# A Nanobody on a Bacterial DUF4125 Domain: A Study in Side-Chain Recognition

The target is a DUF4125 domain-containing protein from Bacteria; the sequence shown may be one domain of it. The binder is a nanobody, a single antibody domain that makes its contacts mainly through three loops, CDR1, CDR2 and CDR3.

Target sequence: MGKSEIIDRVVDKELKMFTSVKADQPVSCQDDADGFKVFRSAQFQAWSEGTLVSYLNDLEKAESEGLNLMTMKYARMERKIPSIHENPQVIQMIGEMVAIQAGWQKEMIQKYPSVMARGRPIDELSNTAAMTSFKKYLSCELETYSQMTLTHLFRDIMNCYSTGNNMSAMIYETMVKNLGYESLVAAEEEISCR

Starting binder sequence: DVQLVESGGGLVQAGGSLRVSCAASGRTFSVFVMGWFRQAPGKEREFVAAIRLKTGRTYYADSVKGRFTISRDSAKNTVYLQMNSLKPEDTAVYYCAALTDLFSMNPGKEDAYDYWGQGTQVTVSS

Co-folded model of the target and the binder:
């Protein structure tokens, strides 16, 4: 099974979980599904095959147990359930991944302020903030991953970090190309040009 | 700040057609999706259609697929909603909306839209 095929399976399972979370409006999900697939595939293209296989196993296990990882993520963001991981070393690994990715996000905001204009604030501004921070959102998402997936993903992140490569730049490049721009540079120029 | 002005609403007989338009002005280079929503009396506002201005990709509510067509002009500051085979249940105020979040994945969600027009009335008589 090639990497592209693994990504398709991961995205299909995530989409099923995403559409199963309570909806407030009667909207067709098929048109939204294609957008979801494009954006999620961009992230997964940056992950190693080992991380993707491990995450697919996480999704298959959750499905067999009747669990919805998207519901769990949102419940954590709203503090409706306790921390999913109790092992301090896993909690520390999540914190380290969040710190590295927050640094990459700051670089993206600095280099591409127009492209990144509507992104989540990096840090919590106050307890009453209407928008969840980038760090909080990412931390809650990572909590839904198994220790095996976190270990593989941490290795992927450290490989990029140690070589001076911004993994977020790769992901956003793919995303803007899928939205019709030639590159991140081109997208920034077009959006900021008035 | 983006200003949206709808026009083209009116009274039409069931089975007929009507085209409404929305002209955007102001800081329109930051508008990535334009959408149409509608609100019938006593009901909540609902999604109708949307278009990504850069690519022309379109989105439709199930209730209007095959009957309504959203399109844009070459300048991408005006969008149109062509409404064919109109039914009395299509009677509503039709609102134009602008989405300024480049990476929004849910153009069918009302809360994704930052700017709204005043609305134009469409009435379909039986």
């Amino acid at each position: 099974m090639g990497k592209s095929e693994i990504i398709d399976r991961v995205v299909d399972k995530e989409l099923k979980m995403f559409t199963s979370v309570k909806a407030d409006q009667p909207v067709s999900c098929q048109d939204d599904a294609d957008g979801f697939k494009v954006f999620r595939s961009a992230q997964f293209q940056a992950w190693s095959e080992g991380t993707l296989v491990s995450y697919l196993n996480d999704l298959e296990k959750a499905e067999s147990e009747g669990l919805n990882l998207m519901t769990m993520k949102y419940a954590r963001m709203e503090r409706k359930i306790p921390s999913i991981h109790e092992n301090p070393q896993v909690i520390q690994m999540i914190g380290e991944m969040v710190a590295i990715q927050a640094g990459w996000q700051k670089e993206m905001i600095q280099k591409y302020p127009s492209v990144m204009a509507r992104g989540r604030p990096i840090d919590e501004l106050s307890n009453t903030a209407a928008m969840t921070s980038f760090k909080k959102y990412l931390s809650c998402e990572l909590e839904t991953y198994s220790q095996m997936t976190l270990t593989h993903l941490f290795r992927d992140i450290m490989n990029c970090y140690s070589t001076g490569n911004n993994m977020s730049a790769m992901i956003y490049e793919t995303m803007v190309k899928n939205l019709g721009y030639e590159s991140l540079v081109a997208a920034e120029e077009e959006i900021s040009c008035r | 700040d983006v200003q949206l002005v709808e026009s083209g609403g009116g009274l039409v007989q069931a089975g007929g057609s009507l085209r409404v338009s929305c002209a955007a002005s102001g800081r329109t280079f930051s508008v990535f999706v334009m959408g149409w929503f509608r609100q019938a009396p006593g009901k909540e506002r609902e999604f109708v259609a949307a278009i990504r201005l850069k690519t022309g990709r379109t989105y439709y509510a199930d209730s209007v697929k095959g009957r309504f067509t959203i399109s844009r002009d070459s300048a991408k500051n005006t969008v149109y909603l062509q409404m064919n085979s109109l039914k009395p249940e299509d009677t509503a105020v039709y609102y134009c909306a602008a989405l300024t979040d480049l990476f929004s994945m849910n153009p069918g969600k009302e809360d994704a839209y930052d700017y709204w027009g005043q609305g134009t009335q469409v009435t379909v008589s039986s």

Residues are numbered sequentially along each chain as shown. Structures and outcomes alike are computed: what follows reports predicted changes in binding, and none has been measured.

## The site

The target offers a mixed surface. One part is greasy, built from Phe36, Phe39, Val115, Tyr172, Met175, Val176 and Leu179. Beside it lies an acidic stretch, Asp31, Asp32 and Asp34. Arg118 adds a positive charge, and the chain's end brings Glu190, Ile191, Cys193 and Arg194.

In the starting model, binder Phe103 in CDR3 sits against the greasy part, with Leu102 and Met105 nearby. In CDR2, Lys54 pairs with target Glu190 and Arg57 with Asp34. CDR3 residues Thr100 and Asp114 engage Arg118 through a hydrogen bond and a salt bridge. In CDR1, Phe32 rests on Ile191 and Phe29 on Arg194.

Each trial below alters the working design, meaning the best design so far. Its edits are kept only if the prediction improves.

## Trial 1: Thr100→Arg and Gly108→Pro

This trial changes two CDR3 positions, and the modelled interaction gets weaker. The working design remains the starting one. Thr100 had a hydrogen bond to target Arg118; Arg100 keeps only marginal contact with it. Gly108 had no steady partner, whereas Pro108 rests against Asp31. A likely reason for the loss is that Arg100 brings a second positive charge towards Arg118, though the two edits were not tested apart.

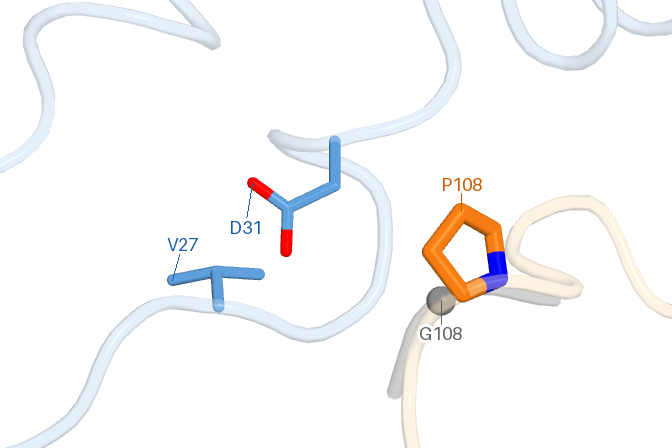
Close-up of Gly108→Pro, with the old side chain gray, the new one orange and target residues Val27 and Asp31 blue. Only one of the repeated predictions is pictured each time, with dashes for its possible hydrogen bonds; the text goes by what most predictions agree on, which may be fewer bonds.

## Trial 2: Phe29→Gly and Tyr59→Asp

One edit falls in CDR1 and the other in CDR2; together they are predicted to be neutral, and the working design stays as it was. Phe29 lay against target Arg194, and Gly29 has only slight contact with Ile191 and Arg194. Tyr59 was at the fringe of Asp32, and Asp59 has no steady partner. Elsewhere, binder Met105 gains contact with Phe36. Perhaps neither original side chain contributed much in this pose, but opposing effects could also cancel.

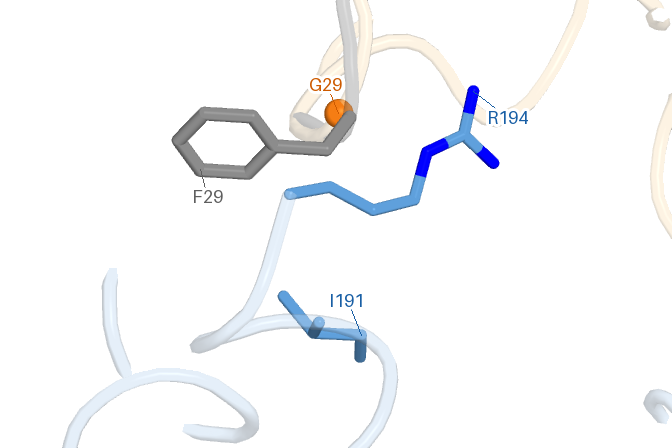
Close-up of Phe29→Gly, with target residues Ile191 and Arg194.

## Trial 3: Phe103→Ile and Lys109→His

Both edits are in CDR3, and the pair is predicted to be strongly deleterious. Neither is carried forward. Phe103 had touched Val115, Tyr172, Met175, Val176 and Leu179 on the target, while Lys109 only grazed Asp24 and Gln25. With the edits in place, the model no longer settles on a trustworthy arrangement, so no new contacts can be read. Isoleucine is greasy but smaller than phenylalanine and not aromatic, which may leave the greasy surface poorly covered. The share due to His109 is unknown.

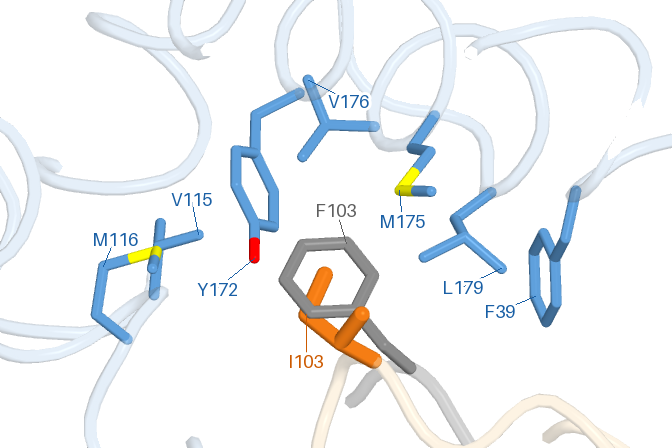
Close-up of Phe103→Ile, with target residues Phe39, Val115, Met116, Tyr172, Met175, Val176 and Leu179.

## Trial 4: Thr55→Ile and Gly108→Arg

Here a CDR2 residue and a CDR3 residue change together, and the modelled interaction gets stronger. Both edits enter the working design. Thr55 already sat on target Leu179, and Ile55 does the same with a greasier side chain. Gly108 had no steady partner; Arg108 comes to the edge of Asp31 and Asp32. Greasy against greasy and positive near negative are both plausible sources of the predicted gain, but this trial cannot divide the credit.

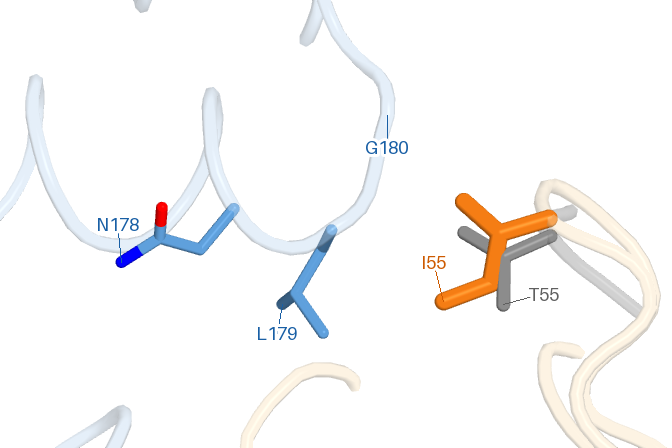
Close-up of Thr55→Ile, with target residues Asn178, Leu179 and Gly180.

## Trial 5: Phe29→Tyr and Lys54→His

With one edit in CDR1 and one in CDR2, this pair makes the modelled interaction much weaker, and the working design is unchanged. In it, Phe29 has only a fleeting contact with target Ile191. Lys54 does far more: it lies along Gly180 and Tyr181 and forms a salt bridge with Glu190. The double variant gives no reliable pose. Histidine is less dependably charged than lysine, so a weakened pairing with Glu190 is a reasonable suspicion, although Tyr29 may share the blame.

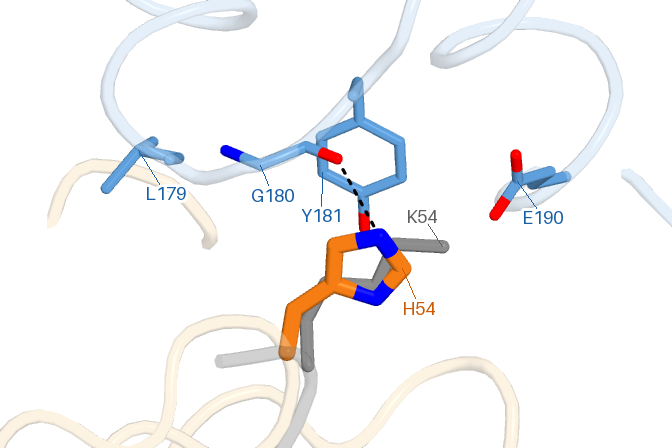
Close-up of Lys54→His, with target residues Leu179, Gly180, Tyr181 and Glu190.

## Trial 6: Phe32→Ile and Thr100→Asp

These edits, in CDR1 and CDR3, are predicted to be deleterious when combined, and both are dropped. Yet the contacts look respectable. Ile32 still touches target Ile191, as Phe32 did, and Asp100 replaces the hydrogen bond to Arg118 with a salt bridge. Binder Lys65 and Arg108 each gain a salt bridge with Asp31, and Leu102 reaches Tyr181. The only listed loss is Met105's contact with Gly35. The contacts do not explain this result; it is a reminder that more salt bridges need not mean a better prediction.

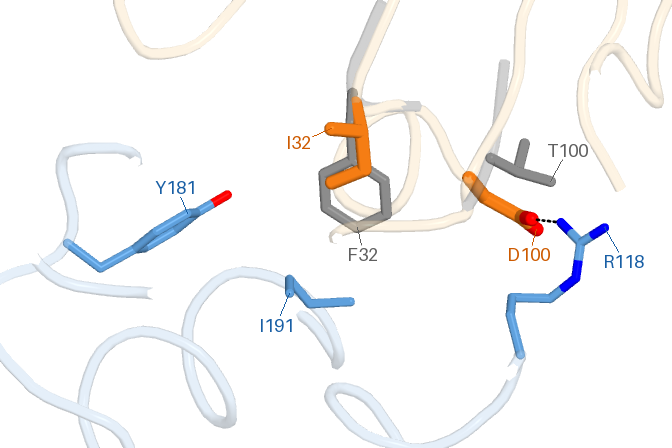
Close-up of Phe32→Ile and Thr100→Asp, with target residues Arg118, Tyr181 and Ile191.

## Trial 7: Phe32→Val and Lys54→Tyr

Again CDR1 and CDR2 change at once, and the predicted effect is a large weakening. The working design keeps Phe32, which rests on target Ile191, and Lys54, which pairs with Glu190 and covers Gly180 and Tyr181. No dependable pose emerges for the variant. Tyrosine is large enough to make contacts but lacks lysine's positive charge, which probably matters beside Glu190. Val32 is also smaller than phenylalanine, and its effect cannot be separated.

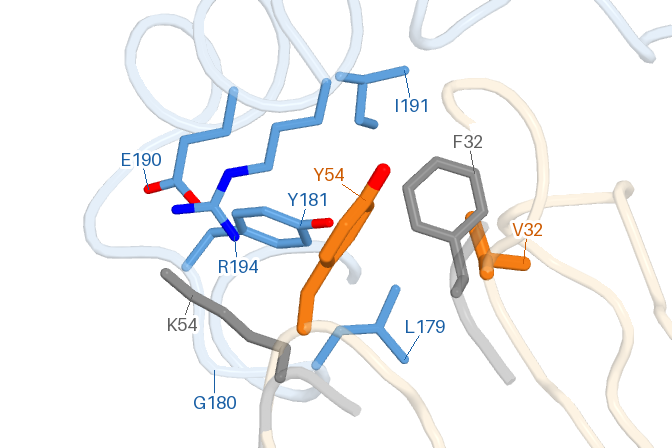
Close-up of Lys54→Tyr and Phe32→Val, with target residues Leu179, Gly180, Tyr181, Glu190, Ile191 and Arg194.

## Trial 8: Phe29→Asn and Arg57→Lys

This trial replaces one CDR1 residue and one CDR2 residue, and the combination is predicted to be beneficial. Both edits join the working design. Phe29 had only slight contact with target Ile191. Asn29 sits against it and adds a side-chain hydrogen bond to the backbone of Cys193. Lys57 keeps the salt bridge that Arg57 made with Asp34 but loses the additional packing, and Arg108 now rests on Asp31. The new polar contact at position 29 is the clearest candidate for the gain, though Lys57 may contribute.

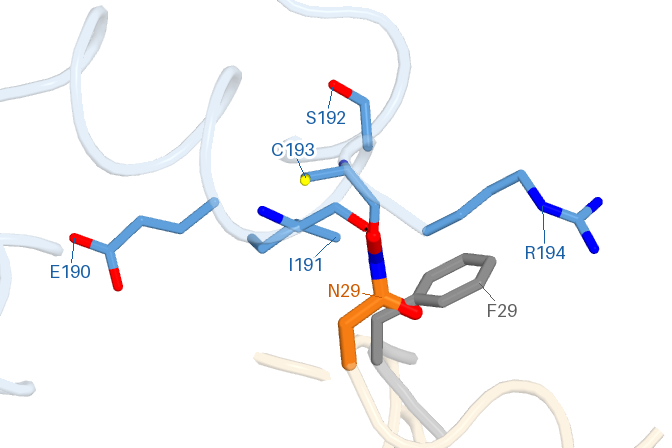
Close-up of Phe29→Asn, with target residues Glu190, Ile191, Ser192, Cys193 and Arg194.

## Trial 9: Asn29→Asp and Phe32→Ser

Both edits are in CDR1, and together they make the modelled interaction far weaker. Asn29 and Phe32 therefore stay. Asn29 had been touching target Ile191 and hydrogen bonding to the backbone of Cys193, while Phe32 also covered Ile191. The model offers no pose firm enough to show what replaces these contacts. Serine is small and polar, so it is presumably a poor substitute for phenylalanine against isoleucine; Asp29 also introduces a negative charge. Which edit does more harm is unresolved.

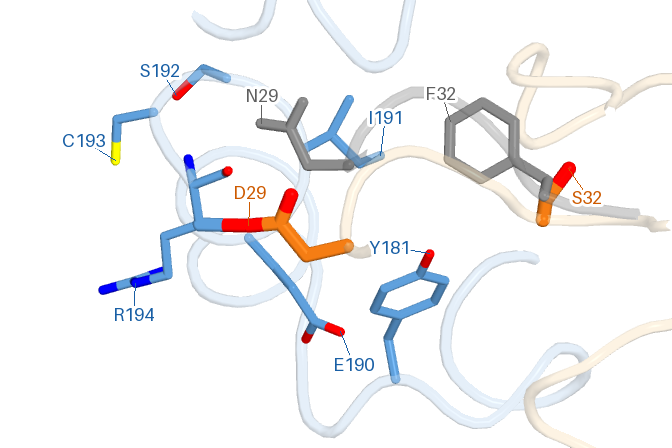
Close-up of Asn29→Asp and Phe32→Ser, with target residues Tyr181, Glu190, Ile191, Ser192, Cys193 and Arg194.

## Trial 10: Asn29→Gln and Asn106→Asp

One CDR1 edit is paired with one in CDR3, and the result is predicted to be deleterious. The working design is retained. Gln29 still touches target Ile191 but loses the hydrogen bond to the backbone of Cys193, despite carrying the same kind of polar group on a longer side chain. Asn106 had rested on Asp32; Asp106 instead places a negative charge close to that negative residue. Arg108 also loses its contact with Asp31. Repulsion at position 106 is a likely contributor, alongside the lost hydrogen bond.

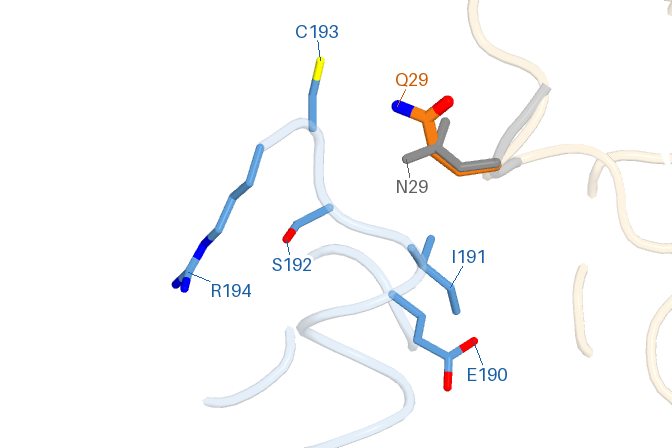
Close-up of Asn29→Gln, with target residues Glu190, Ile191, Ser192, Cys193 and Arg194.

## Trial 11: Lys54→Glu and Thr100→Ile

With a CDR2 and a CDR3 residue altered, the modelled interaction becomes much weaker, and neither edit is kept. Lys54 had its salt bridge with target Glu190, and Thr100 its hydrogen bond to Arg118. The variant has no trustworthy pose of its own. Glu54 would reverse the charge facing Glu190, turning attraction into likely repulsion. Ile100 cannot supply a side-chain hydrogen bond, so it may add to the damage.

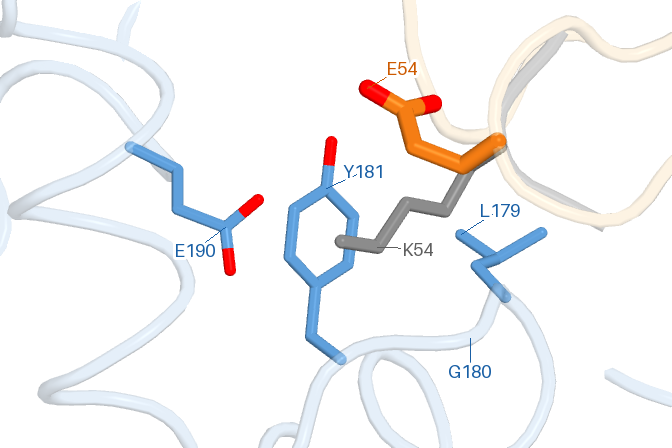
Close-up of Lys54→Glu, the variant laid onto the earlier design's pose, with target residues Leu179, Gly180, Tyr181 and Glu190.

## Trial 12: Lys54→Tyr and Arg108→Thr

This CDR2 and CDR3 pair is predicted to be severely deleterious, leaving the working design in place. Lys54 had held target Glu190, Gly180 and Tyr181, and Arg108 had rested on Asp31. Once more the model finds no arrangement it can support with confidence. Both edits remove a positive charge near an acidic target residue, a plausible common cause, but the trial does not show how much each one costs.

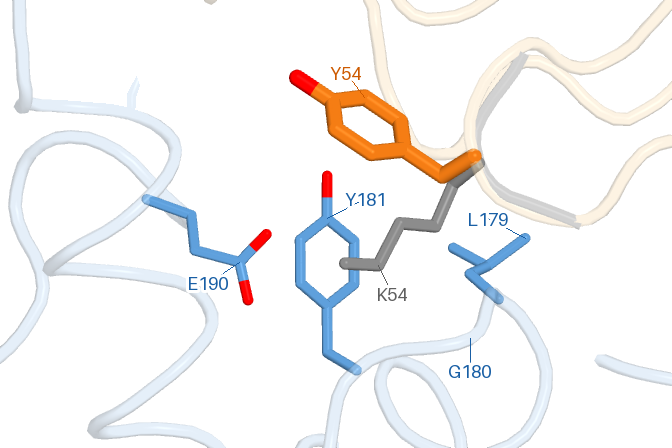
Close-up of Lys54→Tyr, the variant laid onto the earlier design's pose, with target residues Leu179, Gly180, Tyr181 and Glu190.

## Trial 13: Phe103→Arg

This single CDR3 edit makes the modelled interaction weaker, so Phe103 is retained. Phe103 touches Phe39, Val115, Tyr172, Met175, Val176 and Leu179 on the target. Arg103 keeps Phe39, Tyr172 and Met175 and gains a hydrogen bond to Tyr172, but loses the other three. A charged side chain is probably a poor match for so greasy a surface, and one hydrogen bond does not make up the difference in the prediction.

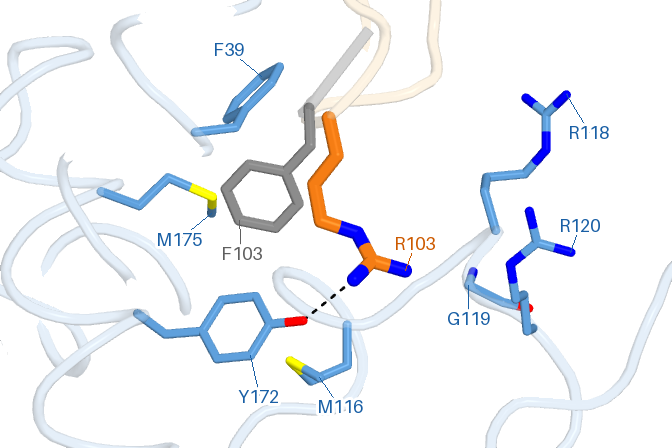
Close-up of Phe103→Arg, with target residues Phe39, Met116, Arg118, Gly119, Arg120, Tyr172 and Met175.

## Trial 14: Phe103→Tyr

Changed alone to its closest aromatic relative, the same CDR3 position again gives a prediction of weaker binding. The working design keeps its phenylalanine. Tyr103 holds on to Phe39, Val115, Tyr172, Met175 and Leu179, loses Val176, and gains a hydrogen bond to the backbone of Val115. The difference between the two side chains is one hydroxyl group, so the likely cost is placing a polar group in greasy surroundings.

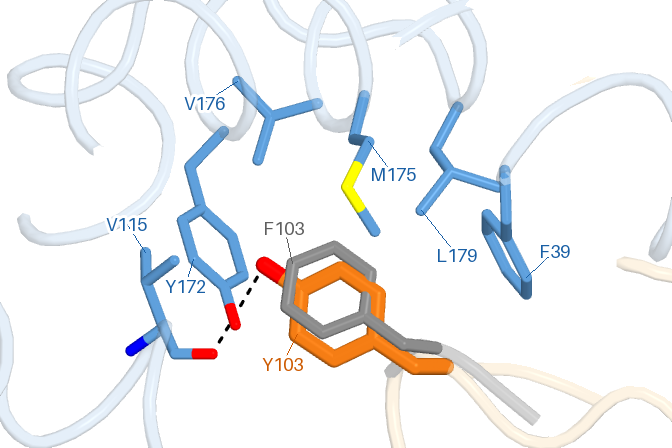
Close-up of Phe103→Tyr, with target residues Phe39, Val115, Tyr172, Met175, Val176 and Leu179.

## Trial 15: Asn106→Arg

This lone CDR3 edit is predicted to be beneficial, and Arg106 enters the working design. Asn106 had rested on target Asp32; Arg106 lies against Ser28 instead. Around it, binder Tyr59 gains both packing and a hydrogen bond with Asp32, and Met105 gains contact with Ser28. A positive charge probably suits this acidic neighbourhood, even though no salt bridge from Arg106 appears in the model.

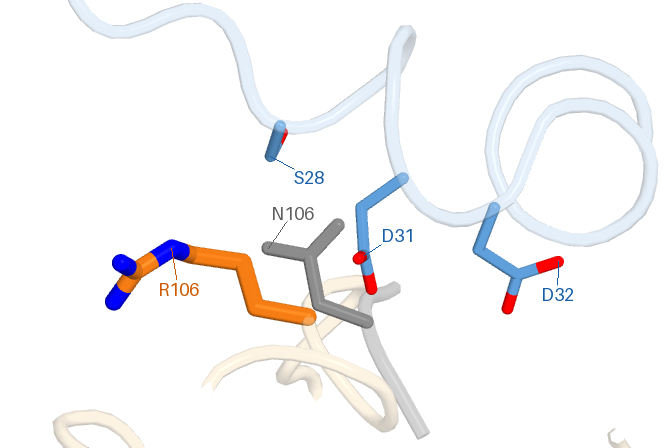
Close-up of Asn106→Arg, with target residues Ser28, Asp31 and Asp32.

## The final design

The best design overall is the one that emerges from trial 15. It carries Phe29→Asn, Thr55→Ile, Arg57→Lys, Asn106→Arg and Gly108→Arg, and its predicted binding is far better than that of the start. The model is confident in its interface.

Final binder sequence: DVQLVESGGGLVQAGGSLRVSCAASGRTNSVFVMGWFRQAPGKEREFVAAIRLKIGKTYYADSVKGRFTISRDSAKNTVYLQMNSLKPEDTAVYYCAALTDLFSMRPRKEDAYDYWGQGTQVTVSS

Arg108 is now well engaged with target Asp31, through packing, a hydrogen bond from its own backbone, and another from its side chain to the backbone of Asp31. One blemish remains: binder Arg27 lies close to target Arg194, and the two charges are alike.

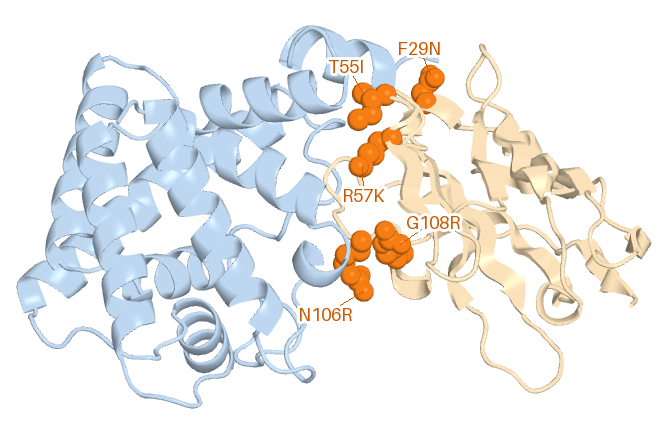
The whole final complex, with the target pale blue, the binder pale orange, and the side chains that differ from the start shown as orange spheres.

## What this target wants from a binder

The predictions favor a large, purely greasy aromatic side chain at position 103, against Phe39, Val115, Tyr172, Met175, Val176 and Leu179. Arginine and tyrosine each weaken the prediction on their own, and isoleucine does so in company. Added hydrogen bonds do not rescue this position.

At position 54 they favor lysine, facing Glu190. Histidine, tyrosine and glutamate all coincide with large losses. Every one of those trials included another edit, but the loss of lysine is their common thread.

Position 106 favors positive charge: arginine helps alone, whereas aspartate appears in a weaker pair. Arginine at 108 also seems suited to the acidic stretch, having arrived in a favorable pair, and lysine at 57 keeps the link to Asp34. Avoid adding negative charge beside these aspartates.

Near the chain's end, asparagine at 29 appears to fit best, with its bond to the Cys193 backbone. Glycine was neutral in an earlier setting, while tyrosine, aspartate and glutamine all sat in losing pairs. Phenylalanine at 32 is the safer choice over Ile191, since isoleucine, valine and serine each accompanied a loss. Isoleucine at 55 probably suits Leu179.

Finally, threonine at 100 is best left alone. Arginine, aspartate and isoleucine all appeared in weaker pairs, and the aspartate did so despite a salt bridge with Arg118. Asp114, which also pairs with Arg118, was never varied, so its importance remains an expectation. The broad lesson is to match grease with grease and acid with base, and to judge a new contact by what is given up to gain it.